The target was the ferric uptake regulation protein of Staphylococcus epidermidis, a member of the Fur family of metal-sensing transcriptional regulators. The binding site was a largely helical surface in the N-terminal part of the protein.

Target sequence: MNTNDAIKVLKENGLKYTDKRKDMLDIFVKEDKYLNAKHIQQQMDKDYPGISFDTVYRNLHLFKDLGIIESTELDGEMKFRIACTNHHHHHFICENCGETKVIDFCPIEKIKSQLPNVNIHTHKLEVYGICEECQRKAN

Starting design, a 94-residue minibinder: GPRDYFEDIQALIWELIERLLDNEDSGDNSVATLRESIRRVEEILRALINLPVPPELRRRKREFVREKREFLMMTLRYLRRELRRQERAERRRQ

Predicted structure:
């Protein structure tokens, strides 16, 4: 999802465009990995000095509700990334740095064969580990 | 129905978020505005806790309530701190 798509989702749901919201979304689109709210606040502070954590978090909560960003819990902390537009993308997530890699394989059809007469509405598959760069740093 | 209540509470929270952000952008942190925001958070919390659902939606309700309550409680703590700060500032001007 790019920033213009996300702004369209905001407008379609009756929510306002603001420069702050655009600039927050640009951070997620540009970095394209799991980020915590503090990182977003620090980036936003460059152009919006004194922006509060609460202001940032309220917008992230809104973006999550709209499906613009996704969240996961990593090391007991909530982290967020821009949502994928493709329904069959799964991700590897580095537990150390939040780097993501797309997995273009979905096992749902094999899982369905194991669950006859079950109505499956949704699924989630994420793979966690340590990326190549983080492994090099640990050595 | 119960689905309508999930959507209704979500809409109330979105309206709350917009109001809080508008207040920040306009610089309105008056005691009256903060008290109104606190009342609104408390109303949404009561509606959330009392949300009726059929048995098949109990798991979804627990997840929805946990997330929204956590957000609303954090918001409430922030607003209460700001209210105390503004009440002290008003007394010093008086």
């Amino acid at each position: 999802m790019n920033t213009n798509d996300a702004i369209k989702v905001l407008k379609e749901n009756g929510l306002k465009y603001t420069d702050k919201r655009k600039d927050m979304l640009d951070i997620f689109v540009k970095e394209d990995k799991y980020l915590n709210a503090k990182h977003i606040q620090q980036q936003m502070d460059k152009d919006y000095p004194g922006i509060s954590f609460d202001t940032v978090y309220r917008n992230l909560h809104l973006f999550k509700d709209l499906g613009i960003i996704e969240s996961t819990e990593l090391d007991g902390e909530m982290k967020f990334r821009i949502a994928c537009t493709n329904h069959h993308h799964h991700h590897f997530i580095c537990e150390n740095c939040g780097e993501t890699k797309v997995i273009d394989f979905c096992p749902i059809e094999k899982i369905k064969s194991q669950l006859p007469n079950v109505n499956i509405h949704t699924h989630k598959l994420e793979v966690y580990g340590i990326c190549e760069e983080c492994q090099r740093k640990a050595n | 129905g119960p689905r309508d209540y999930f959507e209704d509470i979500q809409a109330l929270i979105w309206e709350l978020i917009e109001r809080l952000l508008d207040n920040e952008d306009s610089g309105d942190n008056s005691v009256a505005t903060l008290r109104e925001s606190i009342r609104r958070v408390e109303e949404i919390l009561r509606a959330l806790i009392n949300l009726p659902v059929p048995p098949e939606l109990r798991r979804r309700k627990r997840e929805f309530v946990r997330e929204k309550r956590e957000f609303l409680m954090m918001t409430l703590r922030y607003l209460r701190r700001e209210l105390r700060r503004q009440e002290r500032a008003e007394r010093r001007r008086q």

On the target, Leu15, Leu62 and Leu66 formed a hydrophobic patch bordered by Asn13 and Asp65. The site also offered the basic side chains of Lys16, Lys20, Arg21 and Arg58, and the rings of Tyr57 and His61. The binder met this surface with its first and third helices. Each variant was made from the best design so far and compared with it. All structures and binding effects described here were estimated by computation and would have to be confirmed by experiment.

Trp14Met, in the binder's first helix, underperformed the starting design in silico. The tryptophan had lain against target Asn13, Leu15, Leu62, Asp65 and Leu66 and hydrogen-bonded to Asp65. Methionine still reached Leu62, Asp65 and Leu66 but lost the rest, including the hydrogen bond. A flexible thioether was probably a poor replacement for a broad ring carrying its own hydrogen-bond donor.

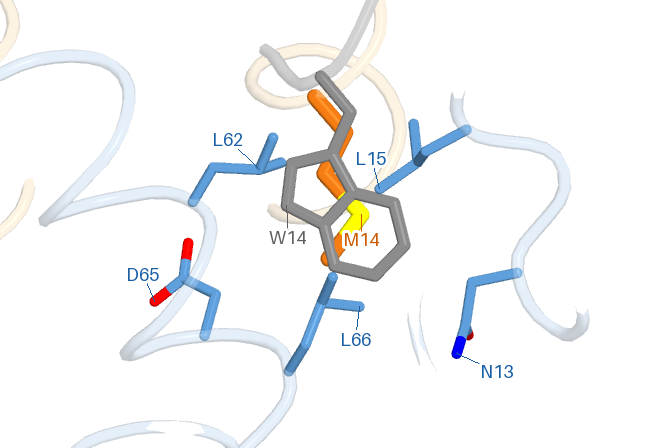
Trp14Met beside target Leu15, Leu62, Asp65 and Leu66, with the old side chain in gray, the new one in orange and target residues in blue. Dashes in these pictures mark polar contacts in a single prediction; the text counts only contacts that most of the models share.

With Glu18Asp/Leu34Tyr, predicted binding was improved. In the first helix, Glu18 had touched target Leu15, hydrogen-bonded to the backbone of Lys16 and formed a salt bridge with Arg21. The shorter aspartate kept the bridge and rested against Lys16, while binder Leu21 gained contact with target Thr18 and Arg21. Position 34, in the second helix, made no lasting contact with either side chain. Aspartate may have let the first helix settle more snugly, although the two substitutions were not tested separately. Both were carried forward.

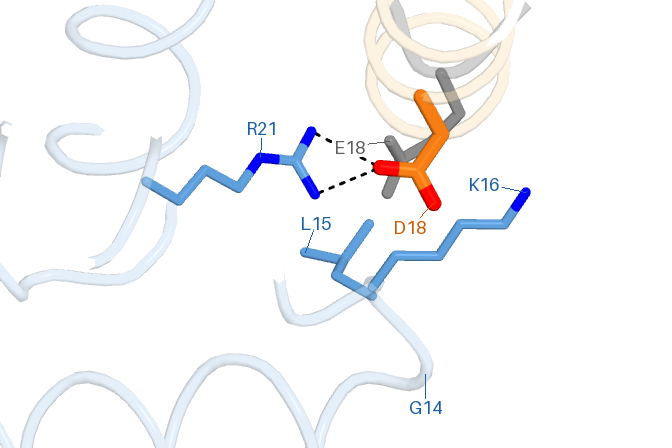
Glu18Asp with target Gly14, Leu15, Lys16 and Arg21.

Ile17Phe, in the first helix, was predicted to be damaging. Both side chains contacted target Arg58 and Leu62, but their neighbours fared differently: binder Trp14 lost target Asn13 and Leu62, and binder Phe71 lost Arg58. The larger ring seemed to disturb the surrounding packing by more than new polar contacts elsewhere could repay.

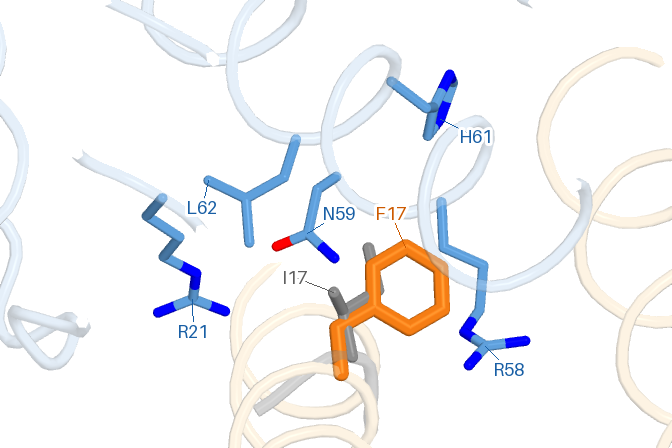
Ile17Phe among target Arg21, Arg58, Asn59, His61 and Leu62.

Gln10Arg/Asp18Glu/Ile49Glu left predicted binding essentially unchanged and was not kept. Binder position 10 only grazed target Asp65 before and after, and position 49, in the second helix, stayed out of the interface. Glutamate at 18 retained the salt bridge to target Arg21, while the packing recently gained by binder Ile17 and Leu21 disappeared. Either acid could evidently supply that bridge.

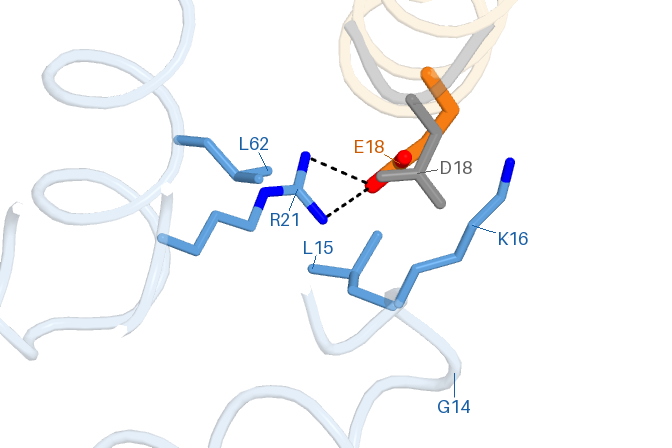
Asp18Glu near target Leu15, Lys16 and Arg21.

Predicted binding was reduced by Leu21Glu/Lys68Glu/Met74Phe. Binder position 21 exchanged its packing against target Thr18 and Arg21 for salt bridges to Lys20 and Arg58. In the third helix, Phe74 added contact with target Asp54. Glu68 kept a hydrogen bond to target His61, but placed a negative charge beside Asp65, where lysine had formed a salt bridge. That repulsion was a plausible cost, though it could not be separated from the other changes.

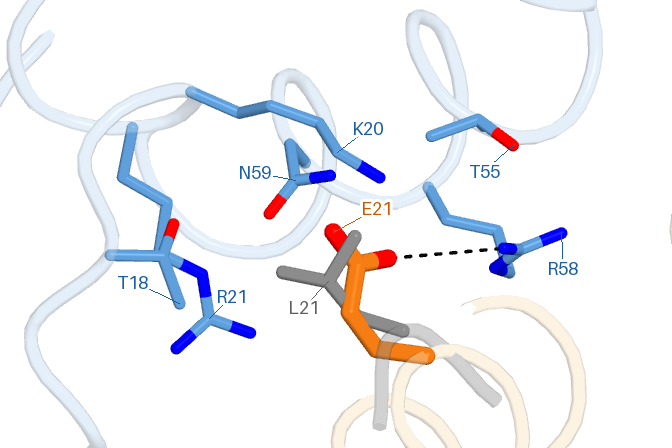
Leu21Glu with target Thr18, Lys20, Arg21 and Arg58.

The variant Ile17Phe/Lys68Pro/Phe71Ile was predicted to be tolerated, roughly matching the best design so far without replacing it. Proline gave up the lysine's bonds to target His61 and Asp65, and Ile71 touched only His61, whereas phenylalanine had also covered Tyr57 and Arg58. Phe17 kept the isoleucine's partners. New polar contacts from binder Gln10, Glu24 and Glu67 may have compensated, but the contacts did not really explain why such losses, and a proline within a helix, cost so little.

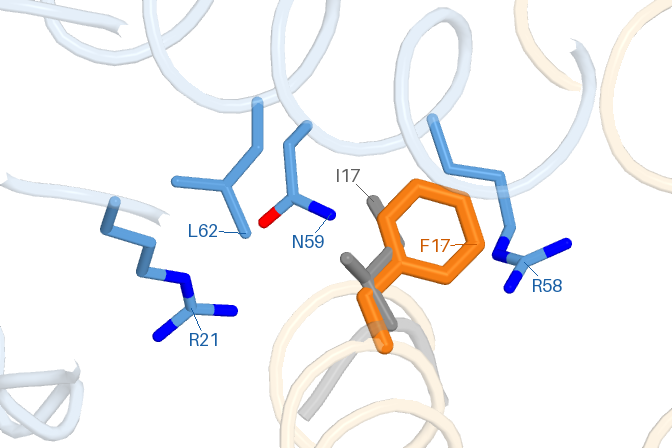
Ile17Phe beside target Arg21, Arg58, Asn59 and Leu62.

Trp14Leu underperformed by a wide margin in silico. The binder could no longer be placed reliably on the target, so no new contacts could be read. Leucine is hydrophobic but lacks the reach and the ring NH of tryptophan, which suggested that the target's leucine patch and Asp65 asked for more than a greasy side chain.

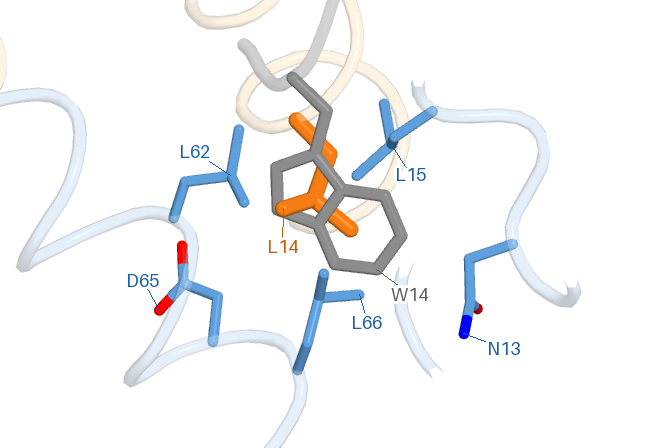
Trp14Leu with target Asn13, Leu15, Leu62, Asp65 and Leu66.

For Asp18Tyr/Met74Tyr, predicted binding was sharply reduced, and no dependable model of the complex emerged. Asp18 had paired with target Arg21, and Met74 had lain against target Phe53 and Tyr57. Loss of the charge pair or crowding by either new ring could have been responsible.

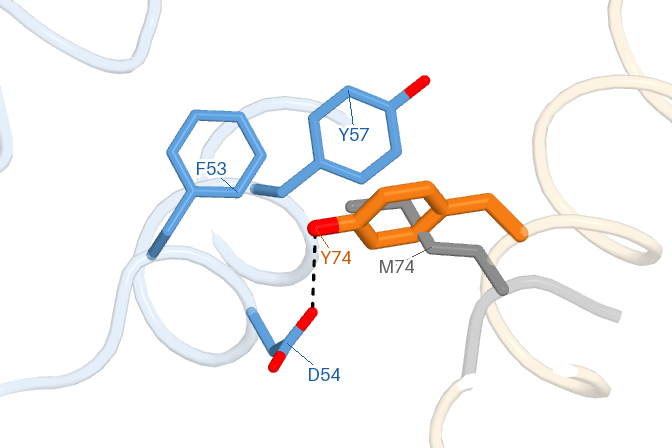
Met74Tyr near target Phe53, Asp54 and Tyr57.

The single substitution Lys68Asn was predicted to be damaging. Asparagine preserved the hydrogen bond to target His61 but, being neutral, could not form the salt bridge to Asp65. Binder Trp14, Asp18 and Glu67 also lost some packing. The positive charge probably helped here, although the earlier variant containing Pro68 showed that its loss could be absorbed in another setting.

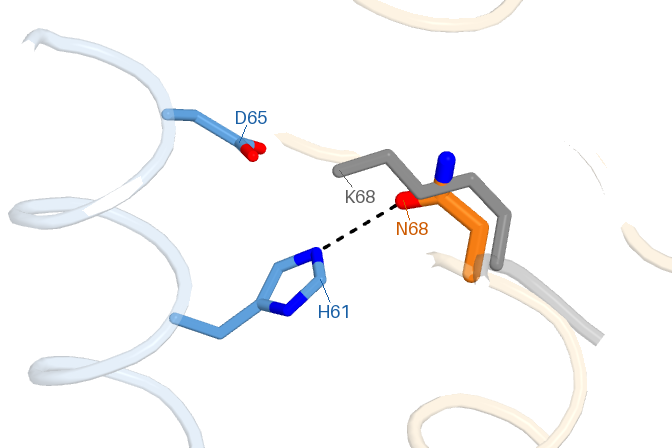
Lys68Asn beside target His61 and Asp65.

Asp22Glu/Glu24Gln/Tyr78Trp underperformed the best design so far in silico. In the first helix, Glu22 kept the salt bridge to target Lys16 but no longer nestled against it. Gln24 kept a hydrogen bond to target Thr55 while losing its packing there and the salt bridge to Arg58. In the third helix, Trp78 reached target Arg58 as well as Asp54. The extra aromatic contact apparently did not make up for looser pairing with the basic residues.

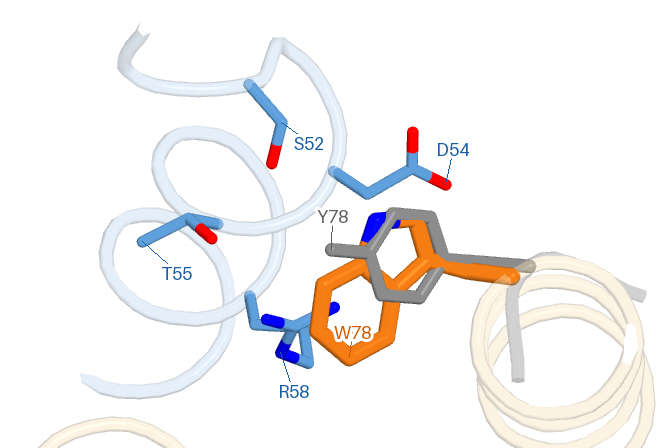
Tyr78Trp with target Ser52, Asp54, Thr55 and Arg58.

Leu20Glu was predicted to be slightly advantageous and was carried forward. This first-helix leucine had rested on target Arg58, which the glutamate only brushed, and binder Ile17 gained contact with target Asn59. Additional negative charge near a basic surface may have helped, but no new salt bridge appeared to explain the small gain.

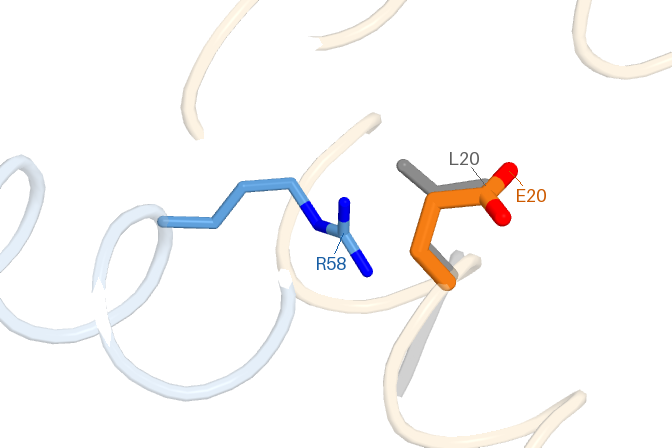
Leu20Glu next to target Arg58.

Trp14Arg/Asp18Arg/Glu67Val greatly reduced predicted binding and left the bound arrangement uncertain. The variant removed the tryptophan from the target's leucine patch, along with the acids that had paired with target Arg21 and Lys64. It also brought positive charge toward an already basic surface, so several causes were likely at once.

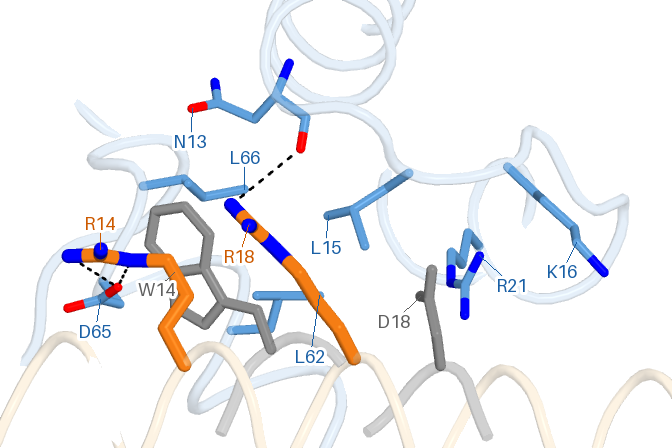
Trp14Arg/Asp18Arg with target Leu15, Lys16, Arg21, Leu62 and Asp65.

Glu20Leu/Leu21Asp/Pro52Ser outperformed the best design so far in silico and took its place. Binder position 20 returned to leucine and again lay against target Arg58, while position 52, in a loop, had no stable contact. Where Leu21 had simply touched target Thr18 and Arg21, aspartate formed salt bridges with Arg21 and Arg58 and a hydrogen bond with Asn59. This network was a plausible source of the gain, but no variant isolated it. The longer glutamate had reached a different set of partners from this position, in a combination that underperformed.

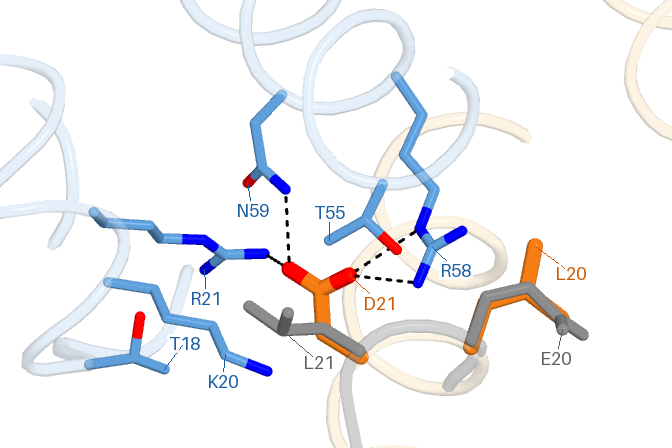
Glu20Leu/Leu21Asp among target Thr18, Arg21, Arg58 and Asn59.

With Trp14Tyr, predicted binding was reduced. Tyrosine reproduced much of the tryptophan's role, covering target Leu15, Leu62 and Leu66 and hydrogen-bonding to Asp65, but it did not reach Asn13. Binder Glu67 also lost its bridge to target Lys64, and binder Phe71 its contact with Tyr57. The size and shape of the indole therefore seemed to matter beyond the hydrogen bond alone.

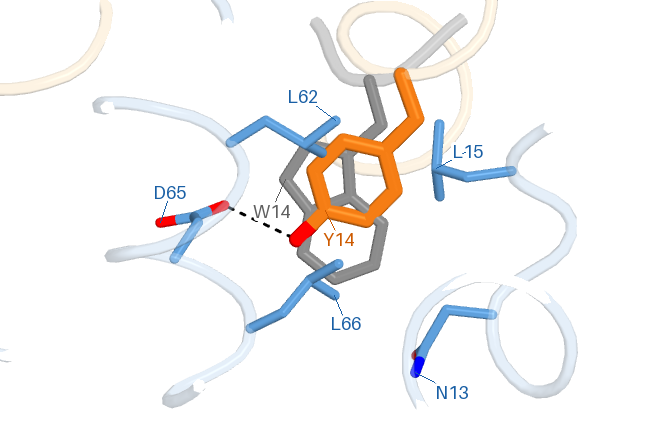
Trp14Tyr beside target Asn13, Leu15, Leu62, Asp65 and Leu66.

Trp14Arg/Met74Asp/Thr75Leu was predicted to be damaging. Arginine laid its chain across the target's leucine patch and formed a salt bridge with Asp65, though it too missed Asn13. In the third helix, Asp74 abandoned the methionine's contact with target Tyr57, and Leu75 scarcely reached Asp54. The new charge pair appeared insufficient to offset the lost packing.

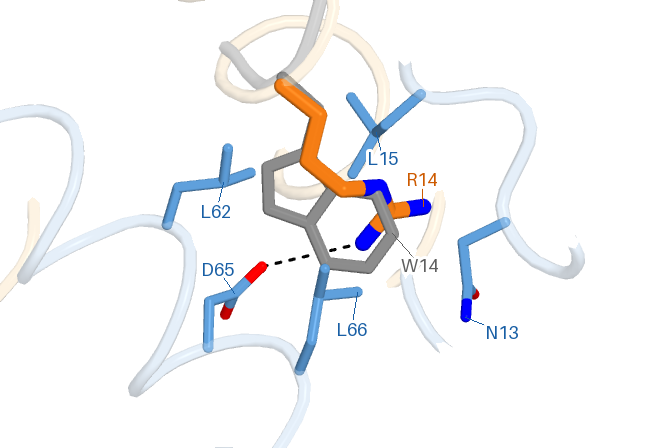
Trp14Arg with target Asn13, Leu15, Leu62, Asp65 and Leu66.

Phe71Tyr, which added only a hydroxyl group, underperformed in silico. The ring stayed against target Tyr57 and His61 but lost Arg58, and binder Lys68 lost its hydrogen bond to His61. Accommodating the hydroxyl may have shifted the third helix, at a cost not recovered by new contacts from binder Glu67, Met74 and Thr75.

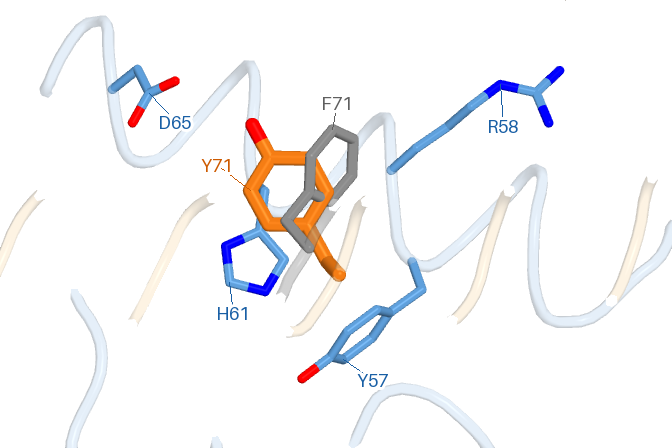
Phe71Tyr near target Tyr57, Arg58, His61 and Asp65.

Asp18Arg on its own was predicted to be severely damaging. Aspartate had engaged target Lys16 through packing and a backbone hydrogen bond, and Arg21 through a salt bridge. Arginine kept none of these and merely skimmed target Gly14 and Leu15. A long, positive side chain was presumably unwelcome between those basic residues.

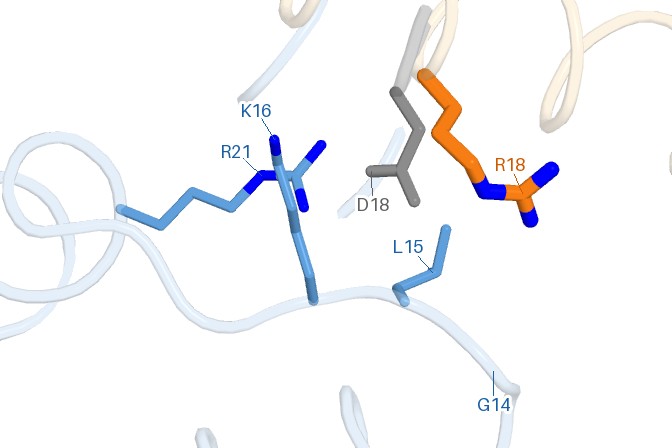
Asp18Arg with target Gly14, Leu15, Lys16 and Arg21.

Asp18Glu/Asp21Phe/Glu70Arg reduced predicted binding. Glu18 held the bridge to target Arg21, and position 70, in the third helix, had no persistent target contact. Phe21 replaced the aspartate's polar network with packing against target Thr18 and Lys20, while binder Glu24 and Asp25 lost their bridges to target Arg58 and Lys20. Since glutamate at 18 had been tolerated in another combination, the change at 21 was the likelier cause, though unproven.

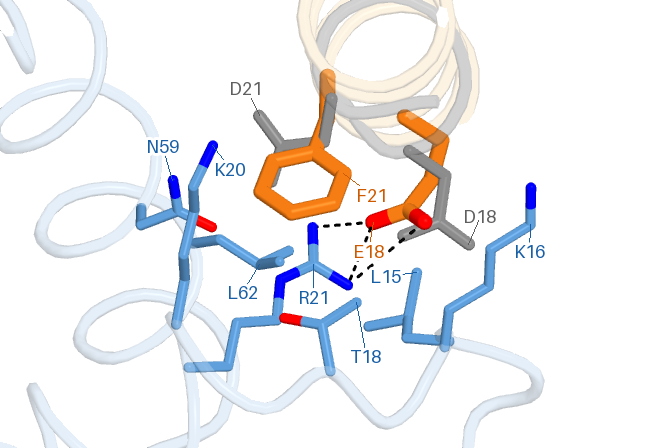
Asp18Glu/Asp21Phe among target Leu15, Lys16, Thr18, Lys20, Arg21 and Asn59.

The best design overall carried Glu18Asp/Leu21Asp/Leu34Tyr/Pro52Ser, with position 20 back at its original leucine. It far outperformed the starting design in silico, and its interface was predicted with confidence.

Final sequence: GPRDYFEDIQALIWELIDRLDDNEDSGDNSVATYRESIRRVEEILRALINLSVPPELRRRKREFVREKREFLMMTLRYLRRELRRQERAERRRQ

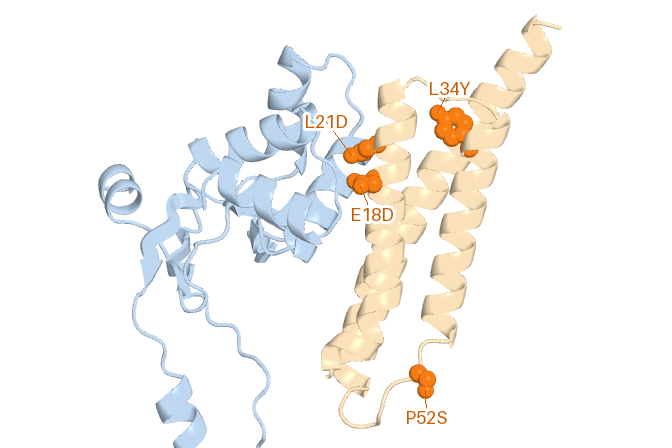
The whole final complex, with the target in pale blue, the binder in pale orange and the side chains that differ from the start as orange spheres.

Against this target, the predictions favored a first helix that combined an aromatic anchor with a run of acidic side chains. The anchor was binder Trp14, which spanned target Leu15, Leu62 and Leu66, reached Asn13 and hydrogen-bonded to Asp65; every variant that replaced it underperformed. Binder position 18 called for an acid to pair with target Arg21, and the best design used aspartate both there and at position 21, where it linked target Arg21, Arg58 and Asn59. Binder Asp22, Glu24 and Asp25 extended the charge pairing to target Lys16, Arg58 and Lys20. Isoleucine was preferred to phenylalanine at binder position 17, whereas position 20 accepted leucine or glutamate.

On the third helix, the predictions favored Phe71 against target Tyr57, Arg58 and His61, and Lys68 beside target His61 and Asp65, although one combination replaced both without apparent cost. Binder Met74 and Tyr78 supplied further packing but were never changed alone. The changes to avoid, on these predictions, were a smaller or charged side chain in place of Trp14, a positive charge at position 18, added bulk at 17 or 71 on its own, and combinations that traded the first helix's salt bridges for neutral contacts.